Side-chain replacements in a minibinder for an unannotated Actinomycetota protein

The site on this target, an unannotated protein from an Actinomycetota bacterium, poses a mixed chemical problem. It presents the edge of a strand, whose backbone offers hydrogen bonds, between nonpolar surfaces bordered by charged side chains. A binder has to cover the nonpolar parts while giving partners to the polar groups it takes out of water. All structures here are models, and every binding outcome is a prediction drawn from them, not a measurement.

Target sequence: MLVMVQAEVADRLAAAPGDAAYGAPSVKLQWFMKVSRGANIPRPVFIPVPNVDSGLVFGQRVTPIQTSVSQAQIFRVIDAAFNQRRKMLRSALGAIAGGSAAAEKALIAAGIDPTLRGEMLNIDQYVRLAEALN

Starting binder, 92 residues: MKKKLKKYKLTKKFFKEMSKKPGPLHAIMIFRNKKGKQINAFVNLDEDISVEDLKEILKDLAEEELGEVELKYFELFDKKGKLIKKEEKDDQ

Computed backbone of the complex, before any changes:
């Protein structure tokens, strides 16, 4: 897969855990493929010439992540984490887990520090967390 | 006053360079908010992600950047460059 968008949007789509640009779309794309940020594109490659630089995002085929949970369940966990992005995961996931104590138990079962924010987790960790919350 | 969608085309030379492996689906998507700000995406798709899943990811990303958006323009081409589908919503 290859995506060309405005450079700032490309940064967000290809962001890694811990980056300021890392968001729910970043993680959701990584469910499907390995993502990397390409070069910025010179404006004259477009007709008409745009006012802002564009950037490339590459998606590389990988073996699908094996799991007993659905894409919808994984994406629900990702959304919950990023909807309360500034909160610890045990707090952010309380609503979908049936309380902070249940969320903490699931995080520990998934091998995740319950005090981390959702922006610190990669897609594999979200999959394990979704399994523990199932 | 109505604002027209800003549509962009790649130069023929650059399009050939990006499409070094003929055959992937090509899509163009334009997401726009009520203020007329927009995000244009040019995509070469393969079978690893559906068009629908990618639309949803890109819509969520556009909403993080621009607030509430609508998909105003969609084109989908086959591996030979033939137009499969085109959807455009007028500004009203």
């Amino acid at each position: 897969m290859l995506v060309m968008v405005q450079a700032e949007v490309a940064d967000r789509l290809a962001a890694a855990p811990g980056d300021a640009a890392y968001g729910a779309p970043s993680v959701k794309l990584q469910w499907f493929m390995k993502v990397s940020r390409g070069a910025n594109i010179p404006r004259p490659v477009f007709i008409p010439v745009p006012n802002v630089d564009s950037g490339l995002v590459f998606g590389q085929r990988v073996t699908p992540i094996q799991t007993s949970v659905s894409q919808a369940q994984i994406f629900r966990v990702i959304d919950a984490a990023f909807n309360q992005r500034r909160k610890m995961l045990r707090s952010a996931l309380g609503a979908i887990a049936g309380g902070s104590a249940a969320a903490e138990k699931a995080l520990i079962a998934a091998g995740i520090d319950p005090t981390l924010r959702g922006e610190m987790l990669n897609i594999d960790q979200y999959v394990r967390l979704a399994e523990a919350l199932n | 006053m109505k604002k027209k969608l800003k549509k962009y085309k790649l130069t023929k030379k650059f399009f050939k360079e990006m499409s070094k492996k003929p055959g992937p689906l090509h899509a163009i998507m334009i997401f726009r908010n009520k203020k007329g700000k927009q995000i244009n995406a040019f995509v070469n798709l393969d079978e690893d992600i559906s068009v629908e899943d990618l639309k949803e990811i890109l819509k969520d990303l556009a909403e993080e950047e621009l607030g509430e958006v609508e998909l105003k323009y969609f084109e989908l081409f086959d591996k030979k460059g033939k137009l499969i589908k085109k959807e455009e919503k007028d500004d009203q």

The binder's second strand pairs with the target's edge strand, and its first and second helices lie on either side. Each variant is made from the best design so far, called the reference, and compared with it. Replacements always refer to the binder.

D53G removes a side chain in the second helix that rests against target F32 and hydrogen-bonds to target Q71. Per the model, D53G probably impairs recognition of the target severely. No reliable bound arrangement emerges. Glycine can supply neither contact and also favors helices poorly, so the loss may involve both the interface and the fold.

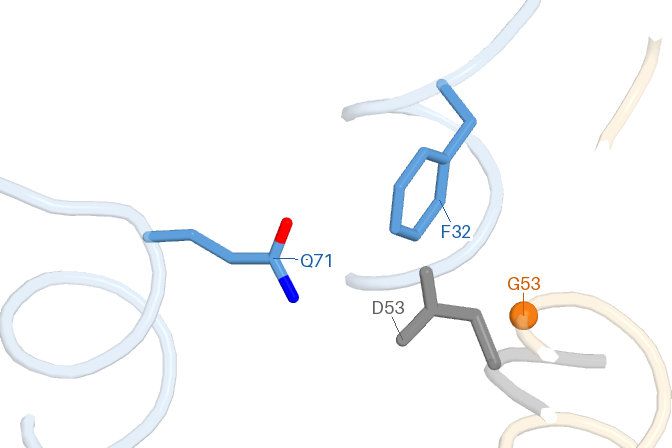
D53G beside target F32 and Q71, with the old side chain gray, the new one orange and target residues blue. Each close-up shows one of several predicted models, with close polar atoms joined by dashes; the text follows the consensus of the predictions, so the two can differ.

E64N, in the same helix, replaces a glutamate that forms a salt bridge with target R12 and lies against target P25. The computed verdict is strongly detrimental, and the model cannot place this binder with confidence. Asparagine is shorter and uncharged, which suggests that reach and negative charge matter beside the arginine.

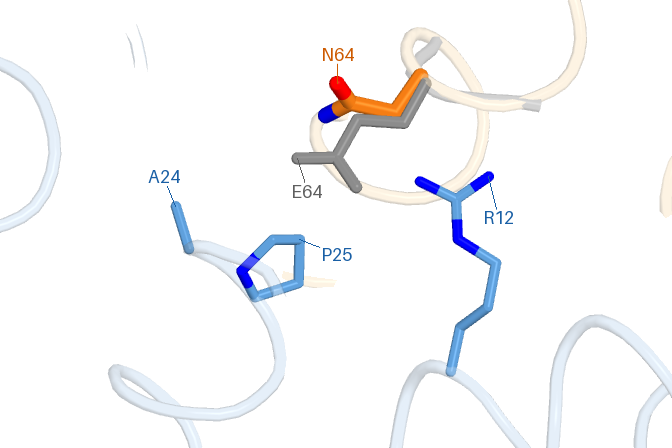
E64N, laid onto the earlier design's pose, with target R12, A24 and P25.

I49M alters a loop residue that touches target F32 and M33. Predicted affinity stands about level with that of the reference. Methionine keeps both contacts and extends to target L29. This patch apparently accepts a flexible nonpolar chain as readily as a branched one, but the reference keeps I49.

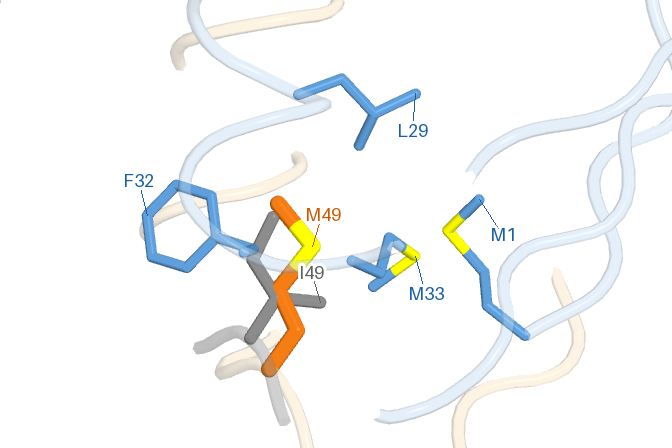
I49M with target M1, L29, F32 and M33.

K9N falls in the first helix, where the lysine's backbone hydrogen-bonds to the backbone of target I47. In the model, the replacement probably leaves recognition intact. Asparagine makes the same bond, as expected for an interaction that does not use the side chain. The reference is unchanged.

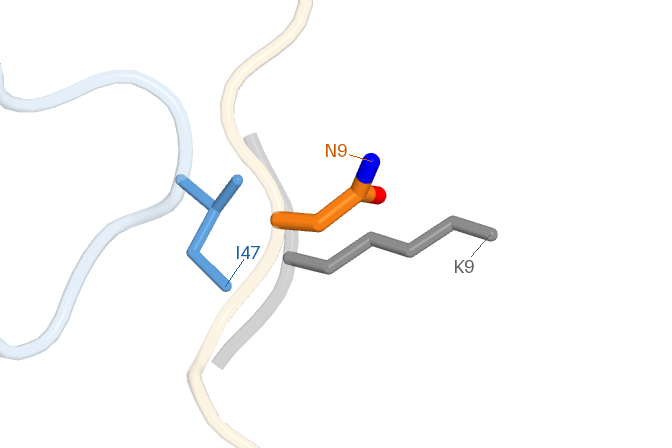
K9N beside target I47.

N40D puts a charge on a second-strand residue that only grazes target M4, V5 and Q6. The variant is predicted to be highly detrimental, with no dependable binding geometry. Such light contacts do not explain the result. One possibility is that a carboxylate is costly to strip of water so near the paired strands.

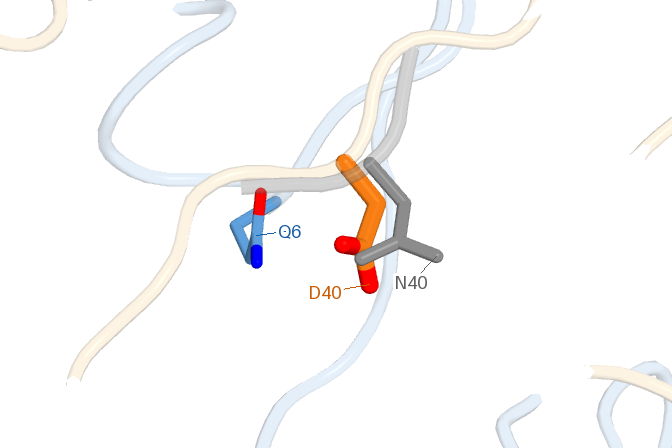
N40D beside target Q6.

E47D+E70D shortens two glutamates, one in the loop after the second strand and one in the third strand, neither in steady contact with the target. Predicted affinity rises above that of the reference, and this variant takes its place. D47 forms a salt bridge with target R61, while D70 stays out of contact. The shorter side chain may position its charge better for the arginine, although the two replacements are not tested separately.

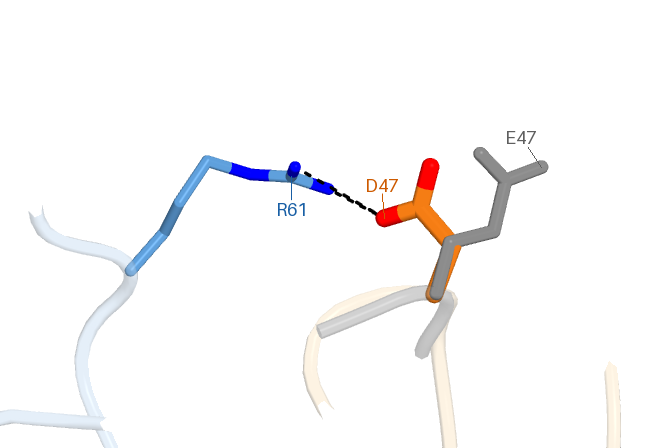
E47D beside target R61.

F14H changes a first-helix ring that sits against target M4, I41 and V45. According to the model, recognition probably remains much the same. Histidine retains only the contact with V45, so the broader coverage of phenylalanine seems dispensable here. F14 stays in the reference.

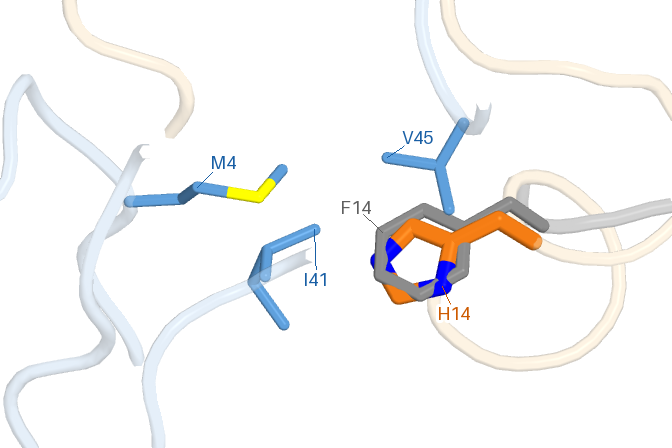
F14H with target M4, I41 and V45.

E65Y replaces a second-helix glutamate that touches and forms a salt bridge with target R12, but also lies near the like charge of target E8. The computed verdict is inconsequential, and the reference stands. Tyrosine lies along target E8, V9 and R12 and hydrogen-bonds to the backbone of E8. These contacts and the relief of repulsion plausibly offset the lost salt bridge.

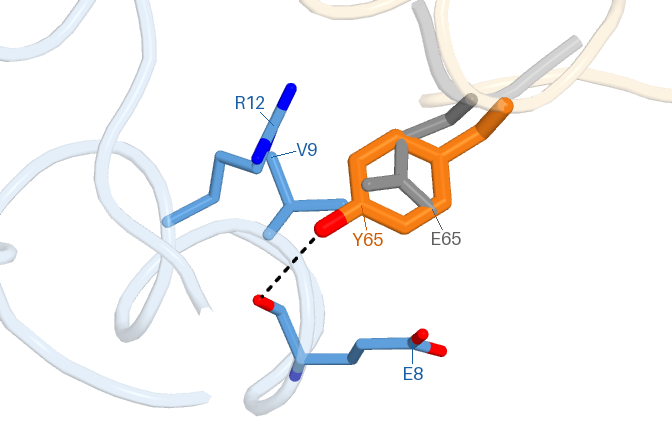
E65Y with target E8, V9 and R12.

N44S+D46N changes a strand residue whose backbone pairs with target L2 and a loop residue that, in the current reference, only brushes target M1. Expected affinity is on a par with that of the reference, and neither replacement is kept. S44 preserves the backbone bond, and N46 lightly touches target M1 and R61. Neither original side chain appears essential.

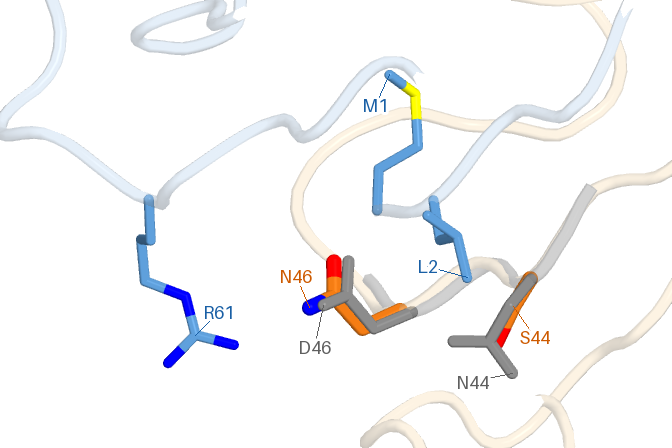
N44S+D46N with target M1, L2 and R61.

T11Y replaces a first-helix threonine that contacts target V45 and I47 and makes a backbone hydrogen bond with V45. Per the model, recognition is probably preserved, and the reference remains. Tyrosine finds no steady contact, and binder Y8 leaves target F46, P48 and P50. Meanwhile binder F14 reaches target L2, and binder E17 reaches target F58. The helix seems to shift, trading one set of contacts for another.

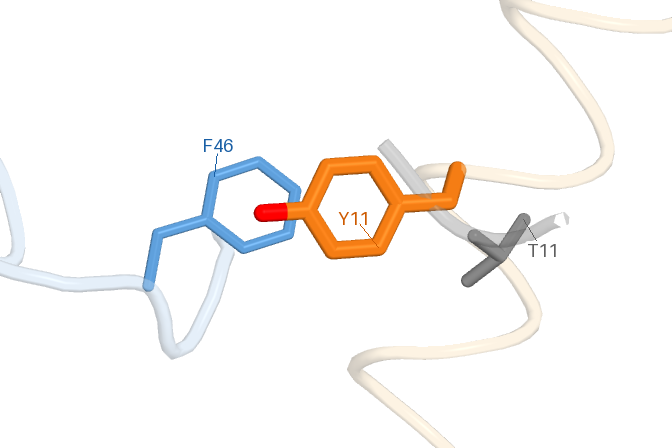
T11Y near target F46, with the old binder laid onto the new pose.

F42W enlarges a strand residue that touches target M4 and F46 and pairs with the backbone of M4. The prediction rates this variant inconsequential, so it is not adopted. Tryptophan keeps both interactions with M4 but loses F46. The larger ring evidently fits without adding anything useful.

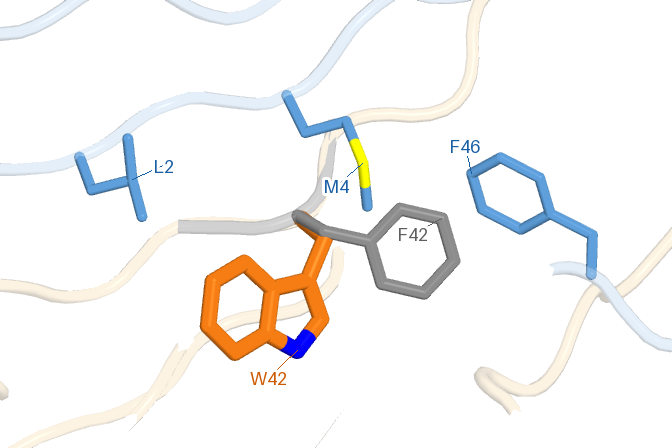
F42W with target L2, M4 and F46.

N44G removes the side chain from the residue that pairs with the backbone of target L2. Computed affinity stays close to that of the reference, which is retained. The backbone bond survives, although neighboring binder L45 loses contact with target M1. Together with the serine variant, this suggests that position 44 contributes mainly through its backbone.

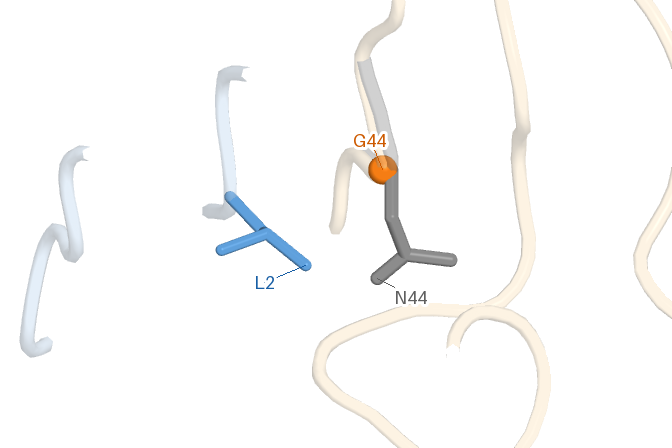
N44G beside target L2.

L10R+I57S replaces a first-helix leucine that touches target M4 and F46 and a second-helix isoleucine set among target P25, K28, L29 and F32. The model indicates that recognition probably suffers greatly, and it yields no trustworthy complex. Arginine brings charge to one nonpolar patch, while the small, polar serine would leave the other uncovered. Either change, or both, could be responsible.

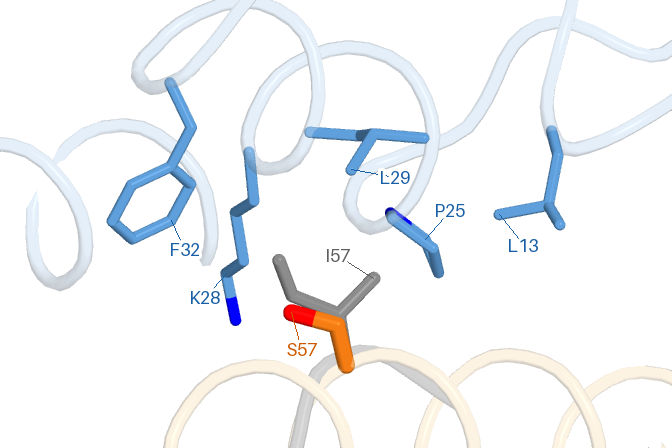
I57S, laid onto the earlier design's pose, with target L13, P25, K28, L29 and F32.

P22M changes a proline in the loop after the first helix that has no steady target contact. The computed verdict is beneficial, and the variant becomes the reference. Methionine reaches target L2, while binder M18 gives up that residue and binder F14 loses target I41. The long nonpolar side chain may cover L2 more effectively, and removing proline may also let the loop adjust.

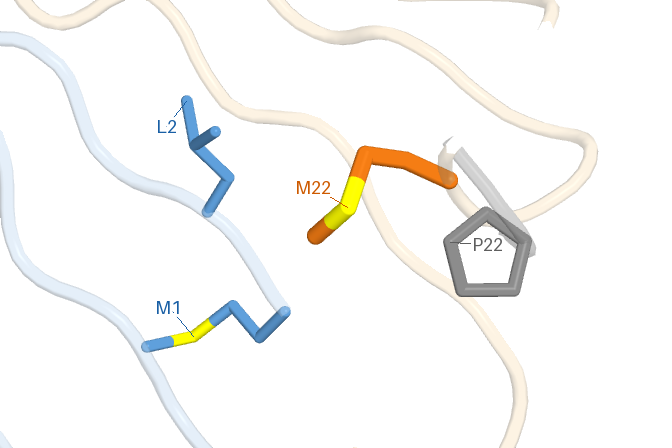
P22M with target M1 and L2.

I49Q+L61F replaces the loop isoleucine that touches target F32 and M33 and a second-helix leucine surrounded by target V9, R12, L13 and P25. Predicted affinity falls far below that of the reference. Q49 only skims target M1 and R61, and F61 exchanges target V9 for L29. Binder D46 gains a hydrogen bond to the backbone of target M1, but binder D53 loses target F32 and Q71, and binder M18 loses target M4. Added polarity at 49 and added bulk at 61 could each unseat the second helix.

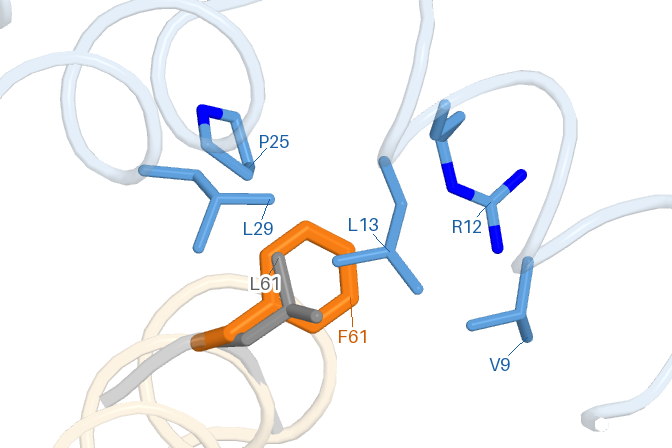
L61F with target V9, R12, L13, P25 and L29, the old binder laid onto the new pose.

L61W changes only that leucine, again among target V9, R12, L13 and P25. Per the model, it probably weakens recognition sharply. Tryptophan touches the same residues, yet binder D53 loses its hydrogen bond to target Q71 and binder I57 loses target L29. Binder F14 and M18 regain target I41 and L2, respectively, without rescuing the variant. A large ring probably displaces the helix, which would also fit the preceding result.

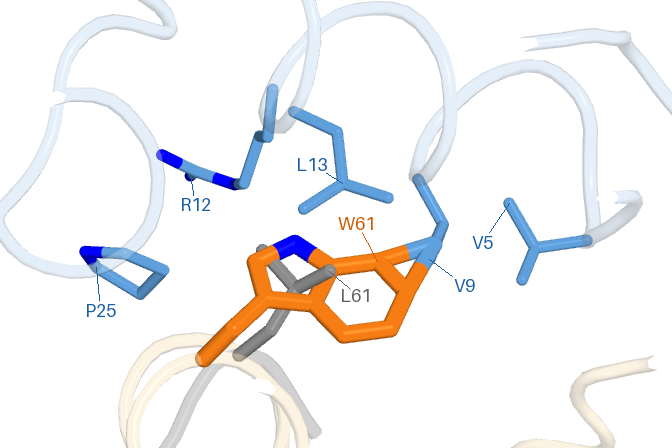
L61W with target V5, V9, R12, L13 and P25.

K7V replaces a first-helix lysine at the fringe of target I47 and P48. The modeled effect is inconsequential, and the reference holds. Valine is just as peripheral, which probably explains the tolerance. Elsewhere, binder F14 gains target I41, binder N40 gains a hydrogen bond involving backbone with target Q6, and binder M18 loses target M4.

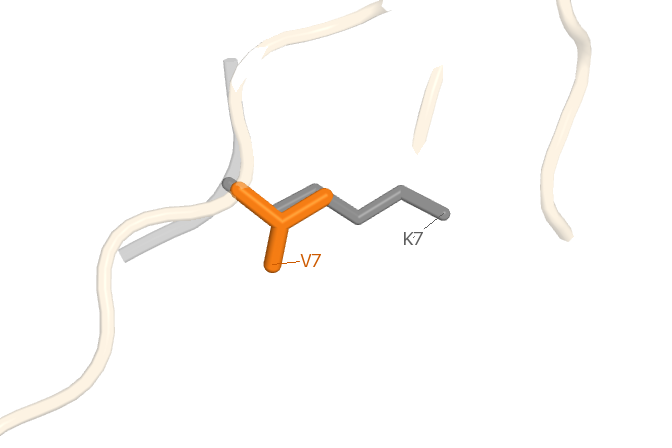
K7V, with no target residue close enough to be drawn.

T11I returns to the threonine that contacts target V45 and I47 and bonds to the backbone of V45. Predicted affinity stands above that of the reference, and the replacement is carried forward. Isoleucine gives up those interactions and rests against target F46. Binder F15 now meets target L2 and M4, and binder F14 meets target I41, while binder M18 leaves M4. Tyrosine also gave up the threonine's contacts but brought no gain, so the benefit plausibly comes from a compact nonpolar side chain that suits F46 and lets the helix resettle.

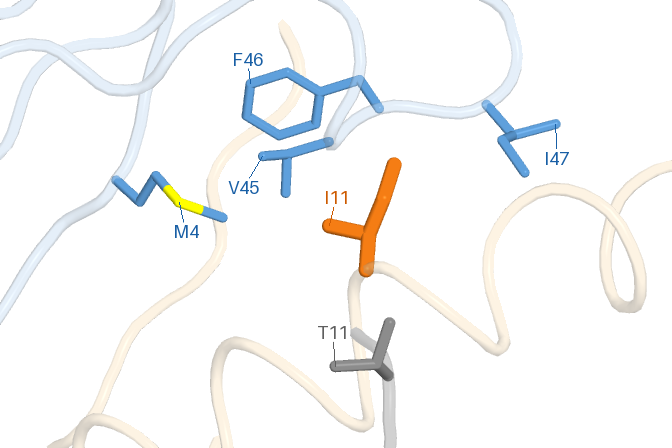
T11I with target M4, V45, F46 and I47, the old binder laid onto the new pose.

The best design overall combines E47D+E70D, P22M and T11I. It is predicted to bind far better than the starting binder, and its interface is modeled with confidence.

Final binder: MKKKLKKYKLIKKFFKEMSKKMGPLHAIMIFRNKKGKQINAFVNLDDDISVEDLKEILKDLAEEELGEVDLKYFELFDKKGKLIKKEEKDDQ

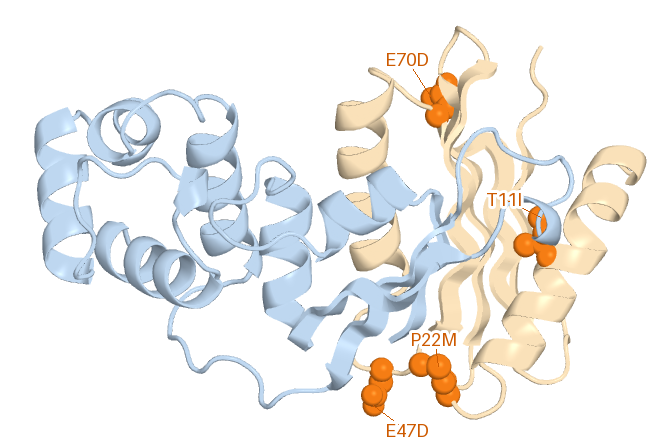
The final complex, with the target pale blue, the binder pale orange and the side chains that differ from the start shown as orange spheres.

For this target, the predictions favor a binder that pairs its backbone with target L2 and M4, through positions 44 and 42, and covers the nonpolar surface on both sides. On one side, that means isoleucine at 11 against target F46 and methionine at 22 against target L2, supported by binder F14, F15 and M18. On the other, it means isoleucine or methionine at 49 by target F32 and M33, and leucine at 61 among target V9, R12, L13 and P25. Binder L10 and I57 are best left nonpolar, though they are only tested together.

Around these patches, the predictions favor acidic side chains: D53 toward target Q71, E64 toward target R12, and probably D47 alongside D48 toward target R61. Binder positions 7, 9, 14, 42, 44, 46 and 65 tolerate the replacements tried without predicted gain. The changes to avoid are glycine at 53, asparagine at 64, aspartate at 40 and a bulky aromatic ring at 61, along with the combinations that put polar residues at 10 and 57 or at 49.